Mutations in a nanobody directed at a PH domain-containing protein

The target is a Pleckstrin Homology (PH) domain-containing protein from Sphingomonadales.

Target sequence: MGDELRRMLLAGERVLWEGQPYTGLILRPIEAFLIPFSLLWGGFAVFWNASVWMVDQNSAALPFKLFGLPFLIAGLYITFGRFLVDAAIRKRLRYAVTDRRILIYKDGRGSTVKSVDIHRLPYIDLSERSDATGTIRFGAATSLFNGQSFGIWQPTFDAVPQFLRIPNVRFVYDLIQKQTER

Starting nanobody, numbered sequentially rather than by an antibody scheme: QVQLQESGGGLVQAGGSLRLSCTTSGFDSDINFMSWFRQAPGEEREFVGAIVIDLDFTYYADSVKGRFTISRDNAKNTFYLQMNSLKTEDTAVYYCAASIYFSGDVDSASTVKYWGQGTQVTVSS

Co-folded model of the target and the binder:
């Protein structure tokens, strides 16, 4: 048990399970859609910038040349960067289930803590893979109309609290369900 | 300091049943669950099942699910493994374990704080 987790515990609160998400590359089904899109964006951005910088030798066109750079940066991020940033964030993420609540926090400096009371969980969505790893989403009470805007691109930007691809996901799900019955 | 003592091992025919007992002495407030592991000759220890202290919640390895049942008697500080429909591949030394909490991989021995001495279970064909 890490020192950060001990500092967050209430008096008499016991940790039942602790874990972290899979730290490797995560490919979601939506990637079948997002990856082709990102390649088209990135490809066009490279083509635009290569064409503008190679052909135009006039310094008066500098604002025009600079216009394409934000698009190239965005293309690099959505093609490659989002996977790297997502994995880096997941390496710092830590999960805990206690006898009173669900904790999602970042290990190390500048930690943020998401805490969800076990008895205030309005919805639990289980997604289990064939290797027994999976994701548990703790749904929000509000409409999800606006809750997924950045989470579409990478799971770590999703505002909905979740345990991202943890081992033995069925065990953790059953443990949480047992806690809600108390 | 907690001491664990297994008993109830022995020889049984395939298809038979056997109940192992693990008696605990001492106290440790950090212990969250009790578990059973087994080790066949020449193999690593394998998780069998666990029971979360203070919850009516048990968890079993896939190889034994439906055949083995874990229970606890708080009055006797004793925790049981009921093994039914035994198979020859269940032959192993069975260990009682006390653990601080589950960590990531629930079937990992890394969270075990106290081990018992083990009891031999042999299933003959």
């Amino acid at each position: 048990m890490g020192d950060e987790l001990r500092r967050m515990l209430l008096a008499g609160e016991r940790v039942l399970w602790e874990g972290q998400p899979y730290t490797g590359l995560i490919l979601r089904p939506i990637e079948a859609f997002l990856i082709p899109f990102s390649l088209l964006w990135g490809g066009f951005a490279v083509f635009w910038n290569a064409s503008v910088w190679m052909v135009d030798q006039n310094s008066a066109a500098l604002p025009f040349k600079l216009f394409g750079l934000p698009f190239l940066i965005a293309g690099l991020y959505i093609t490659f960067g989002r996977f790297l940033v997502d994995a880096a964030i997941r390496k710092r993420l830590r999960y805990a289930v206690t006898d009173r609540r669900i904790l999602i926090y970042k290990d190390g400096r500048g930690s943020t803590v998401k805490s969800v009371d076990i008895h205030r969980l309005p919805y639990i969505d289980l997604s289990e893979r064939s290797d027994a790893t999976g994701t548990i989403r703790f749904g929000a009470a509000t409409s999800l109309f606006n809750g997924q805007s950045f989470g579409i691109w990478q799971p770590t930007f999703d505002a909905v609290p979740q345990f991202l691809r943890i081992p033995n996901v069925r065990f953790v799900y059953d443990l949480i369900q047992k806690q809600t019955e108390r | 300091q907690v001491q664990l003592q297994e008993s109830g091992g022995g020889l049984v025919q395939a298809g038979g049943s056997l109940r192992l007992s693990c008696t605990t002495s001492g106290f440790d407030s950090d212990i969250n669950f009790m578990s059973w592991f087994r080790q066949a000759p020449g193999e690593e220890r394998e998780f069998v099942g666990a029971i979360v202290i203070d919850l009516d919640f048990t968890y079993y390895a896939d190889s034994v699910k439906g055949r083995f049942t874990i229970s606890r008697d708080n009055a006797k500080n004793t925790f049981y493994l009921q093994m039914n429909s035994l198979k020859t591949e269940d032959t192993a030394v069975y260990y009682c374990a006390a653990s601080i909490y589950f960590s990531g991989d629930v079937d990992s021995a890394s969270t075990v704080k106290y081990w018992g001495q083990g009891t031999q279970v042999t299933v003959s064909s």

All structures and effects on binding described here are computed predictions, and none is a laboratory measurement.

1. Asp105 to His in the binder's CDR3: predicted binding is flat against the parent sequence, the best design so far, which is initially the starting nanobody. Asp105 only grazes target Pro167 and Asn168. Histidine rests against Pro167, but binder Asp56 loses its backbone hydrogen bond to target Lys178, possibly offsetting the gain. The mutation is not kept.

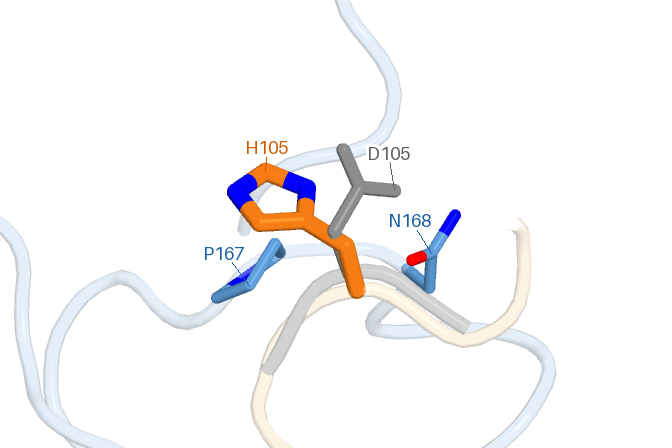
Binder Asp105 to His beside target Pro167 and Asn168, with the old side chain gray, the new one orange and target residues blue. Throughout, dashed lines are the polar contacts of just the one model drawn; only those that persist from model to model count as bonds in the text.

2. Within the binder's CDR2, the Phe57 to Arg mutation sharply decreases predicted affinity. The phenyl ring lies against Phe171, Asp174, Leu175 and Lys178 on a target helix, whereas the arginine candidate cannot be placed reliably. A charged group probably suits this largely nonpolar patch poorly, despite the nearby aspartate. Phe57 stays.

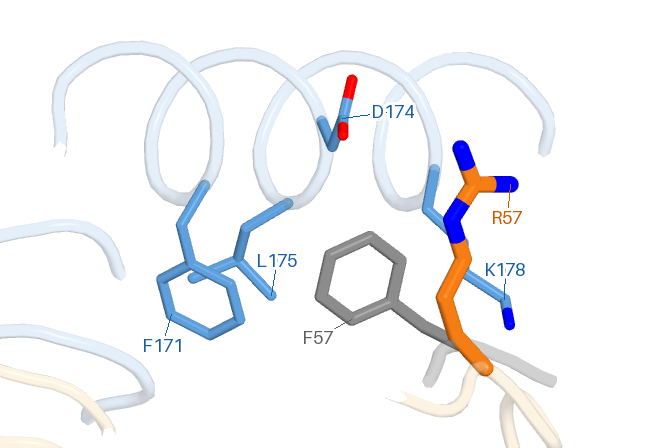
Binder Phe57 to Arg, with target Phe171, Asp174, Leu175 and Lys178.

3. If Val106 to Thr in the binder's CDR3 is tested, it should come out level with the parent sequence. These similarly shaped residues both touch target Asn168 and Phe171, and threonine hydrogen-bonds to Asn168 where valine does so through its backbone. Little changes, and valine remains.

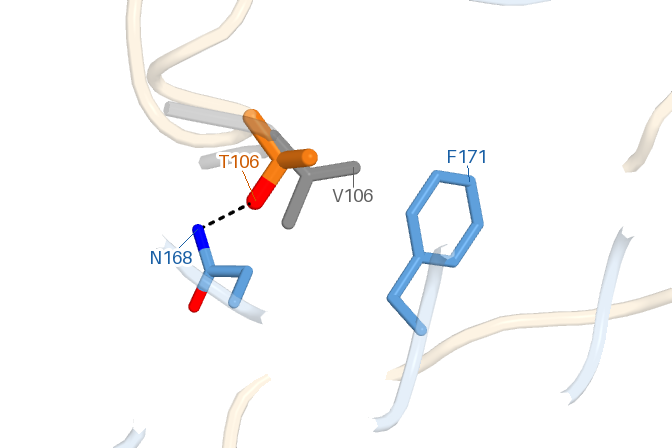
Binder Val106 to Thr, with target Asn168 and Phe171.

4. Val106 to Pro on the binder: predicted binding is up on the parent sequence. Proline gives up the backbone hydrogen bond to target Asn168 but still sits against Asn168 and Phe171. Binder Tyr59 gains a hydrogen bond to Asn168 and binder Phe33 meets target Leu16, while binder Asp56 and Phe102 lose their respective links to target Lys178 and Trp17. The ring may stiffen the loop in a useful shape. Pro106 is carried forward.

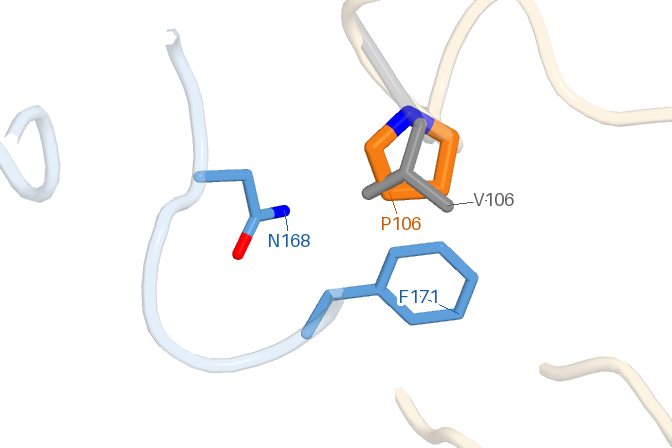
Binder Val106 to Pro, with target Asn168 and Phe171.

5. Within the binder's CDR3, the Ser99 to Gly mutation increases modelled affinity. Neither residue has a lasting contact with the target, so the effect is presumably indirect, perhaps through backbone freedom. Binder Phe102 regains target Trp17, while binder Asn32 and Phe33 no longer lean on target Arg14 and Leu16, respectively. Gly99 joins Pro106 in the parent sequence.

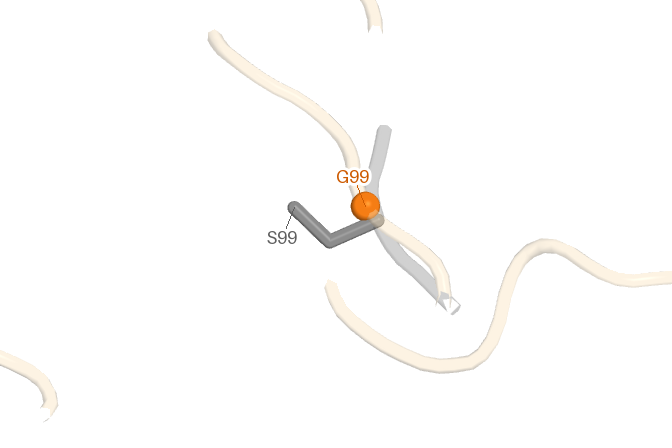
Binder Ser99 to Gly, with no target residue near enough to draw.

6. A candidate with binder Phe57 to Leu should come out even with the parent sequence. Leucine keeps target Phe171, Asp174 and Leu175 but misses Lys178. Binder Val52 now reaches Phe171 and Leu175, and binder Tyr59 settles against target Asn168. A smaller nonpolar residue seems adequate when its neighbors compensate, but Phe57 is retained.

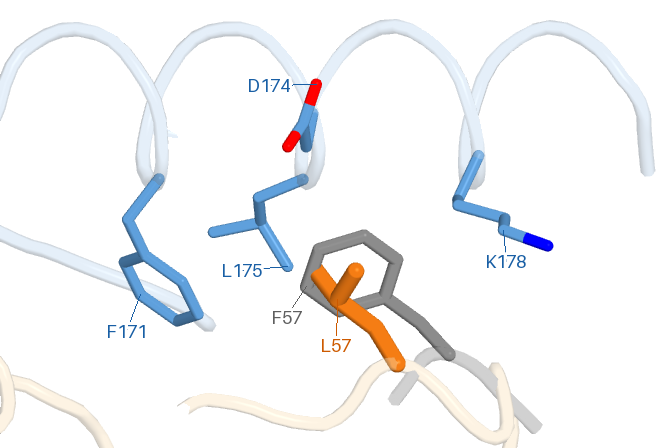
Binder Phe57 to Leu, with target Phe171, Asp174, Leu175 and Lys178.

7. Asn32 to Asp in the binder's CDR1: predicted binding is far down on the parent sequence. Asparagine hydrogen-bonds to target Arg14 and the backbone of target Val15; with aspartate, no dependable complex emerges. Stripping water from a carboxylate beside that backbone may cost more than the nearby arginine repays. The mutation is dropped.

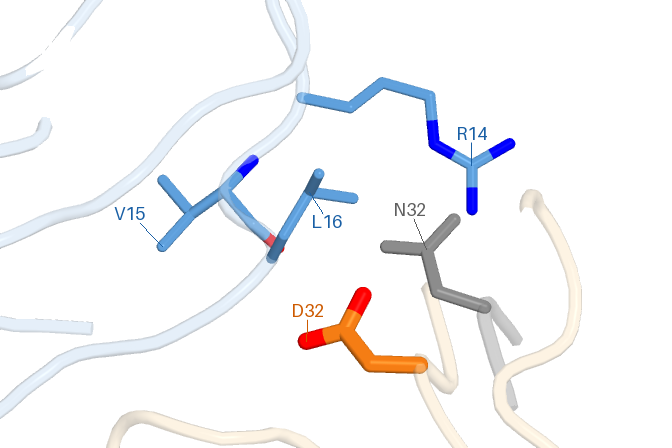
Binder Asn32 to Asp, with target Arg14, Val15 and Leu16.

8. Within the binder's CDR3, the Gly104 to Ile mutation greatly decreases computed affinity. Glycine's backbone hydrogen-bonds to target Trp17 and to the backbone of target Glu18, but the isoleucine candidate has no trustworthy placement. Such a close approach to the target strand probably leaves no room for a branched side chain. Gly104 stays.

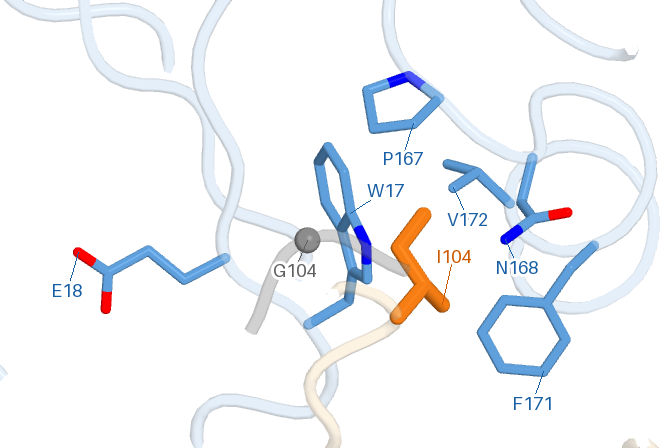
Binder Gly104 to Ile, with target residues including Trp17, Glu18, Asn168 and Phe171.

9. If Phe102 to Trp in the binder's CDR3 is tested, it should fall far behind the parent sequence. Phe102 pairs its backbone with those of target Leu16 and Glu18 and sets its ring against target Trp17 and Phe171. With tryptophan the binding mode is uncertain, suggesting that the larger ring does not fit. Phenylalanine is kept.

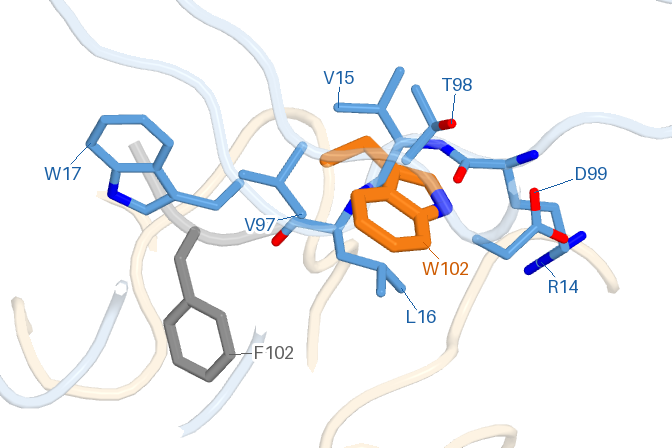
Binder Phe102 to Trp, overlaid on the parent pose near target Arg14, Val15, Leu16 and Trp17.

10. Asp30 to Trp in the binder's CDR1: modelled binding is steeply down. Asp30 hydrogen-bonds to target Arg14 through its backbone, and the tryptophan candidate finds no convincing orientation. A backbone contact alone does not explain this sensitivity, though added bulk or lost charge could disturb the loop. Asp30 remains.

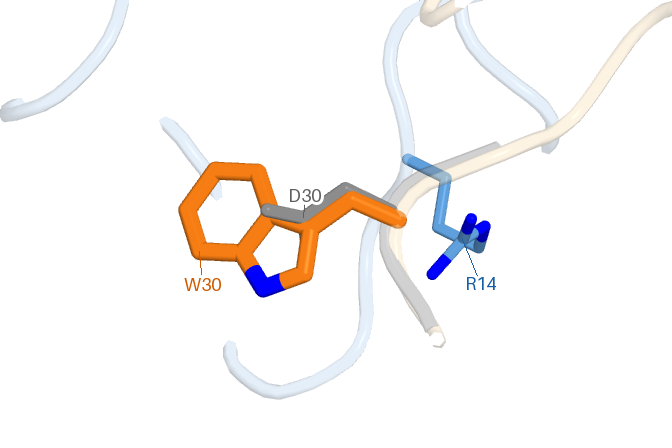
Binder Asp30 to Trp, overlaid on the parent pose near target Arg14.

11. Within the binder, Phe57 to Arg, now alongside Gly99 and Pro106, again greatly decreases predicted affinity. The ring's contacts with target Phe171, Asp174, Leu175 and Lys178 give way to an unreliable model. The CDR3 changes apparently cannot make up for a charge on this patch, and the candidate is discarded.

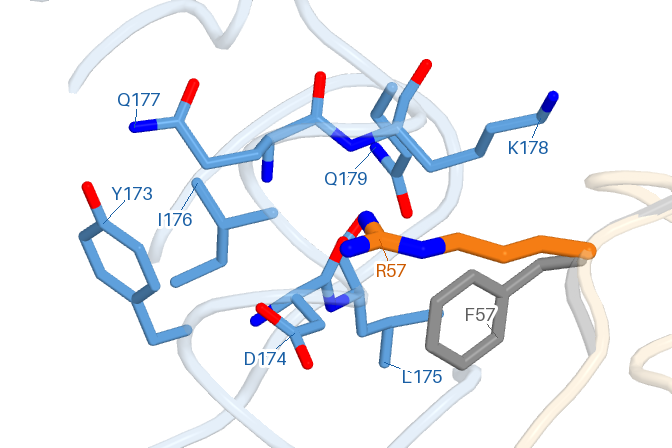
Binder Phe57 to Arg, overlaid on the parent pose beside target residues Tyr173 through Gln179.

12. If Tyr101 to Val in the binder's CDR3 is tested, it should finish level with the parent sequence. Tyrosine touches target Met1, Val15, Leu16 and Glu18, hydrogen-bonding to Glu18 and the Met1 backbone. Valine loses both bonds but lies along the target from Val15 through Glu18, and binder Asn32 gains contact with Leu16. Those bonds appear dispensable, although Tyr101 stays.

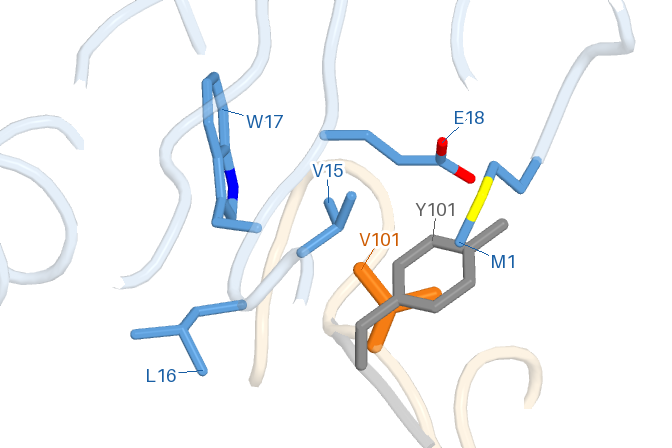
Binder Tyr101 to Val, with target Met1 and Val15 through Glu18.

13. Ser103 to Glu in the binder's CDR3: predicted binding is far below that of the parent sequence. Serine just brushes target Glu18, and the glutamate candidate cannot be positioned with confidence. Repulsion between the two carboxylates is a plausible cause, as is crowding. The mutation is set aside.

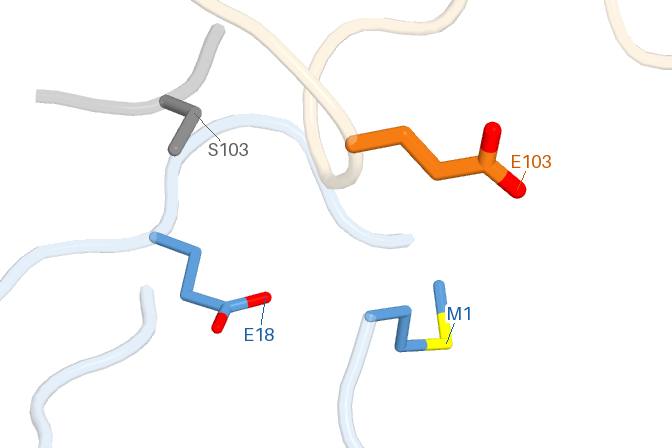
Binder Ser103 to Glu, overlaid on the parent pose near target Met1 and Glu18.

14. Within the binder, the Tyr101 to Asn mutation leaves expected affinity essentially unaltered. Asparagine lets go of target Met1 but still touches Val15 and Leu16 and hydrogen-bonds to Glu18. Together with valine, it suggests that this position needs no aromatic ring. The parent sequence is unchanged.

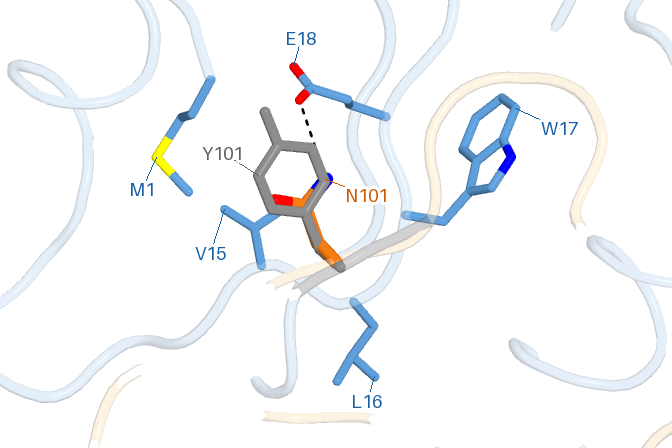
Binder Tyr101 to Asn, with target Met1 and Val15 through Glu18.

15. A candidate with binder Asn32 to Glu should trail the parent sequence by a wide margin. No credible arrangement replaces asparagine's hydrogen bonds to target Arg14 and Val15. Acids of two lengths fare alike, which points to charge more than reach. Glutamate is not adopted.

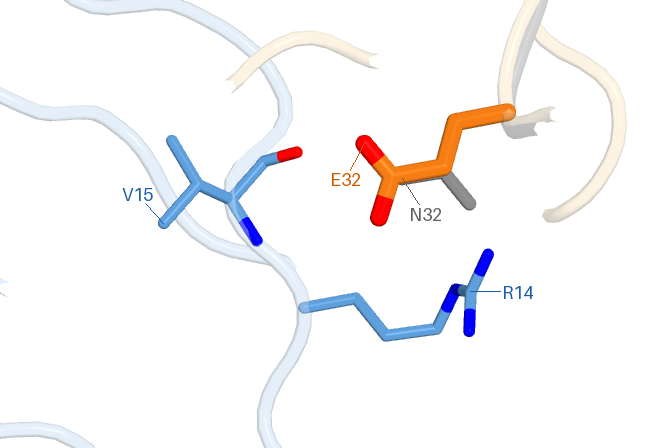
Binder Asn32 to Glu, overlaid on the parent pose near target Arg14 and Val15.

16. Ile100 to Tyr in the binder's CDR3: computed binding is sharply down. Isoleucine scarcely reaches target Val15, whereas tyrosine meets target Met1 and Glu18 and hydrogen-bonds to the latter. However, the binder shifts, losing the hydrogen bonds from its Asn32 to target Arg14 and Val15 and from its Tyr59 to target Asn168. The local gain seems to cost the wider fit, and Ile100 stays.

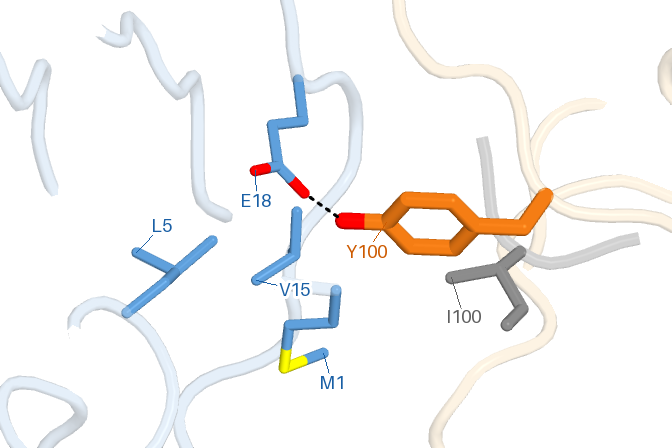
Binder Ile100 to Tyr, with the parent binder overlaid on the new pose near target Met1, Leu5, Val15 and Glu18.

17. Within the binder's CDR3, the Ala109 to Leu mutation does not appreciably alter predicted affinity. Neither residue engages the target consistently, so the added nonpolar surface presumably has nothing to cover. Alanine remains.

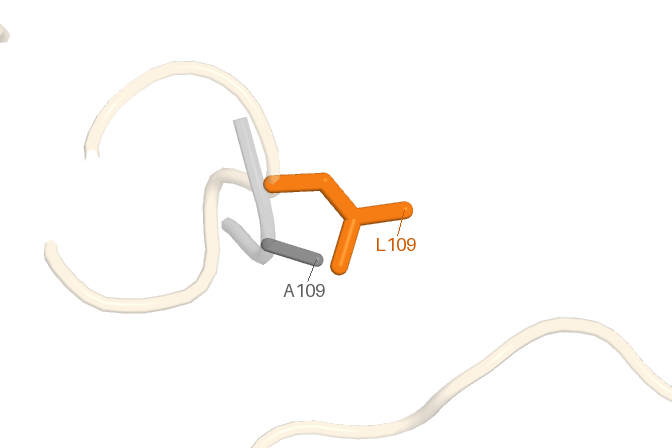
Binder Ala109 to Leu, with no target residue near enough to draw.

18. If binder Asn32 to Leu is tested, it should come out ahead of the parent sequence. Leucine trades the hydrogen bonds to target Arg14 and the Val15 backbone for close contact with Arg14 and Leu16. Arginine's stem and the target leucine offer nonpolar surface, and covering it may be worth more than polar bonds that compete with water. Leu32 is carried forward.

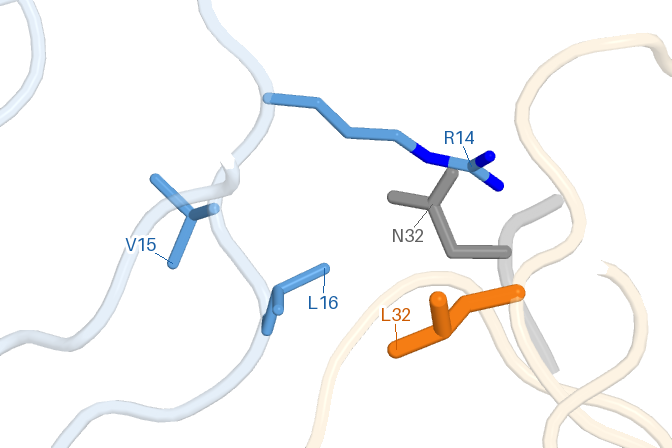
Binder Asn32 to Leu, with target Arg14, Val15 and Leu16.

The best design overall combines Asn32 to Leu, Ser99 to Gly and Val106 to Pro. It is predicted to bind far better than the starting nanobody, and its interface is modelled with confidence.

Final sequence: QVQLQESGGGLVQAGGSLRLSCTTSGFDSDILFMSWFRQAPGEEREFVGAIVIDLDFTYYADSVKGRFTISRDNAKNTFYLQMNSLKTEDTAVYYCAAGIYFSGDPDSASTVKYWGQGTQVTVSS

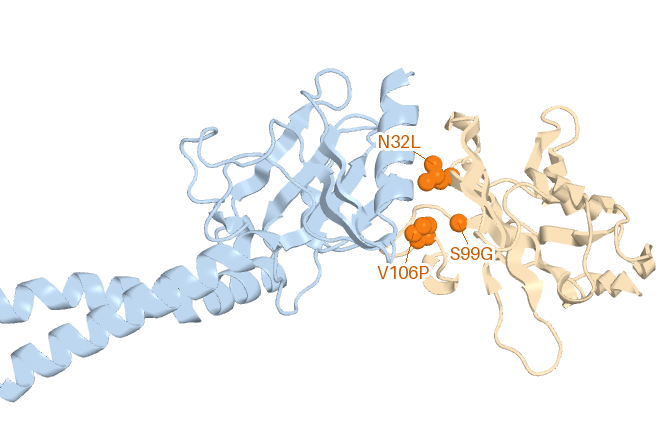
The final complex, with the target pale blue, the binder pale orange and side chains that differ from the start as orange spheres.

The predictions favor a binder that pairs its CDR3 backbone with the target strand from Leu16 to Glu18 and covers the helix around Phe171 and Leu175. Binder Phe102 and Gly104 carry the pairing, apparently needing a ring of limited size and minimal bulk, respectively. Against the helix, binder position 57 prefers a nonpolar residue, either phenylalanine or leucine. Target Arg14 is held by a salt bridge from binder Asp54 and by the backbones of binder Asp30 and Ile31, with leucine preferred alongside at position 32. Binder Gly99 and Pro106 are favored, probably for loop shape, while positions 101, 105 and 109 tolerate the replacements tried.

On the binder, the predictions disfavor acids at 32 and 103, arginine at 57, and the bulkier residues tried at 30, 100, 102 and 104. A nearby opposite charge or a new hydrogen bond is not enough to raise predicted affinity for this target, which appears to depend more on preserving the fit of all three loops.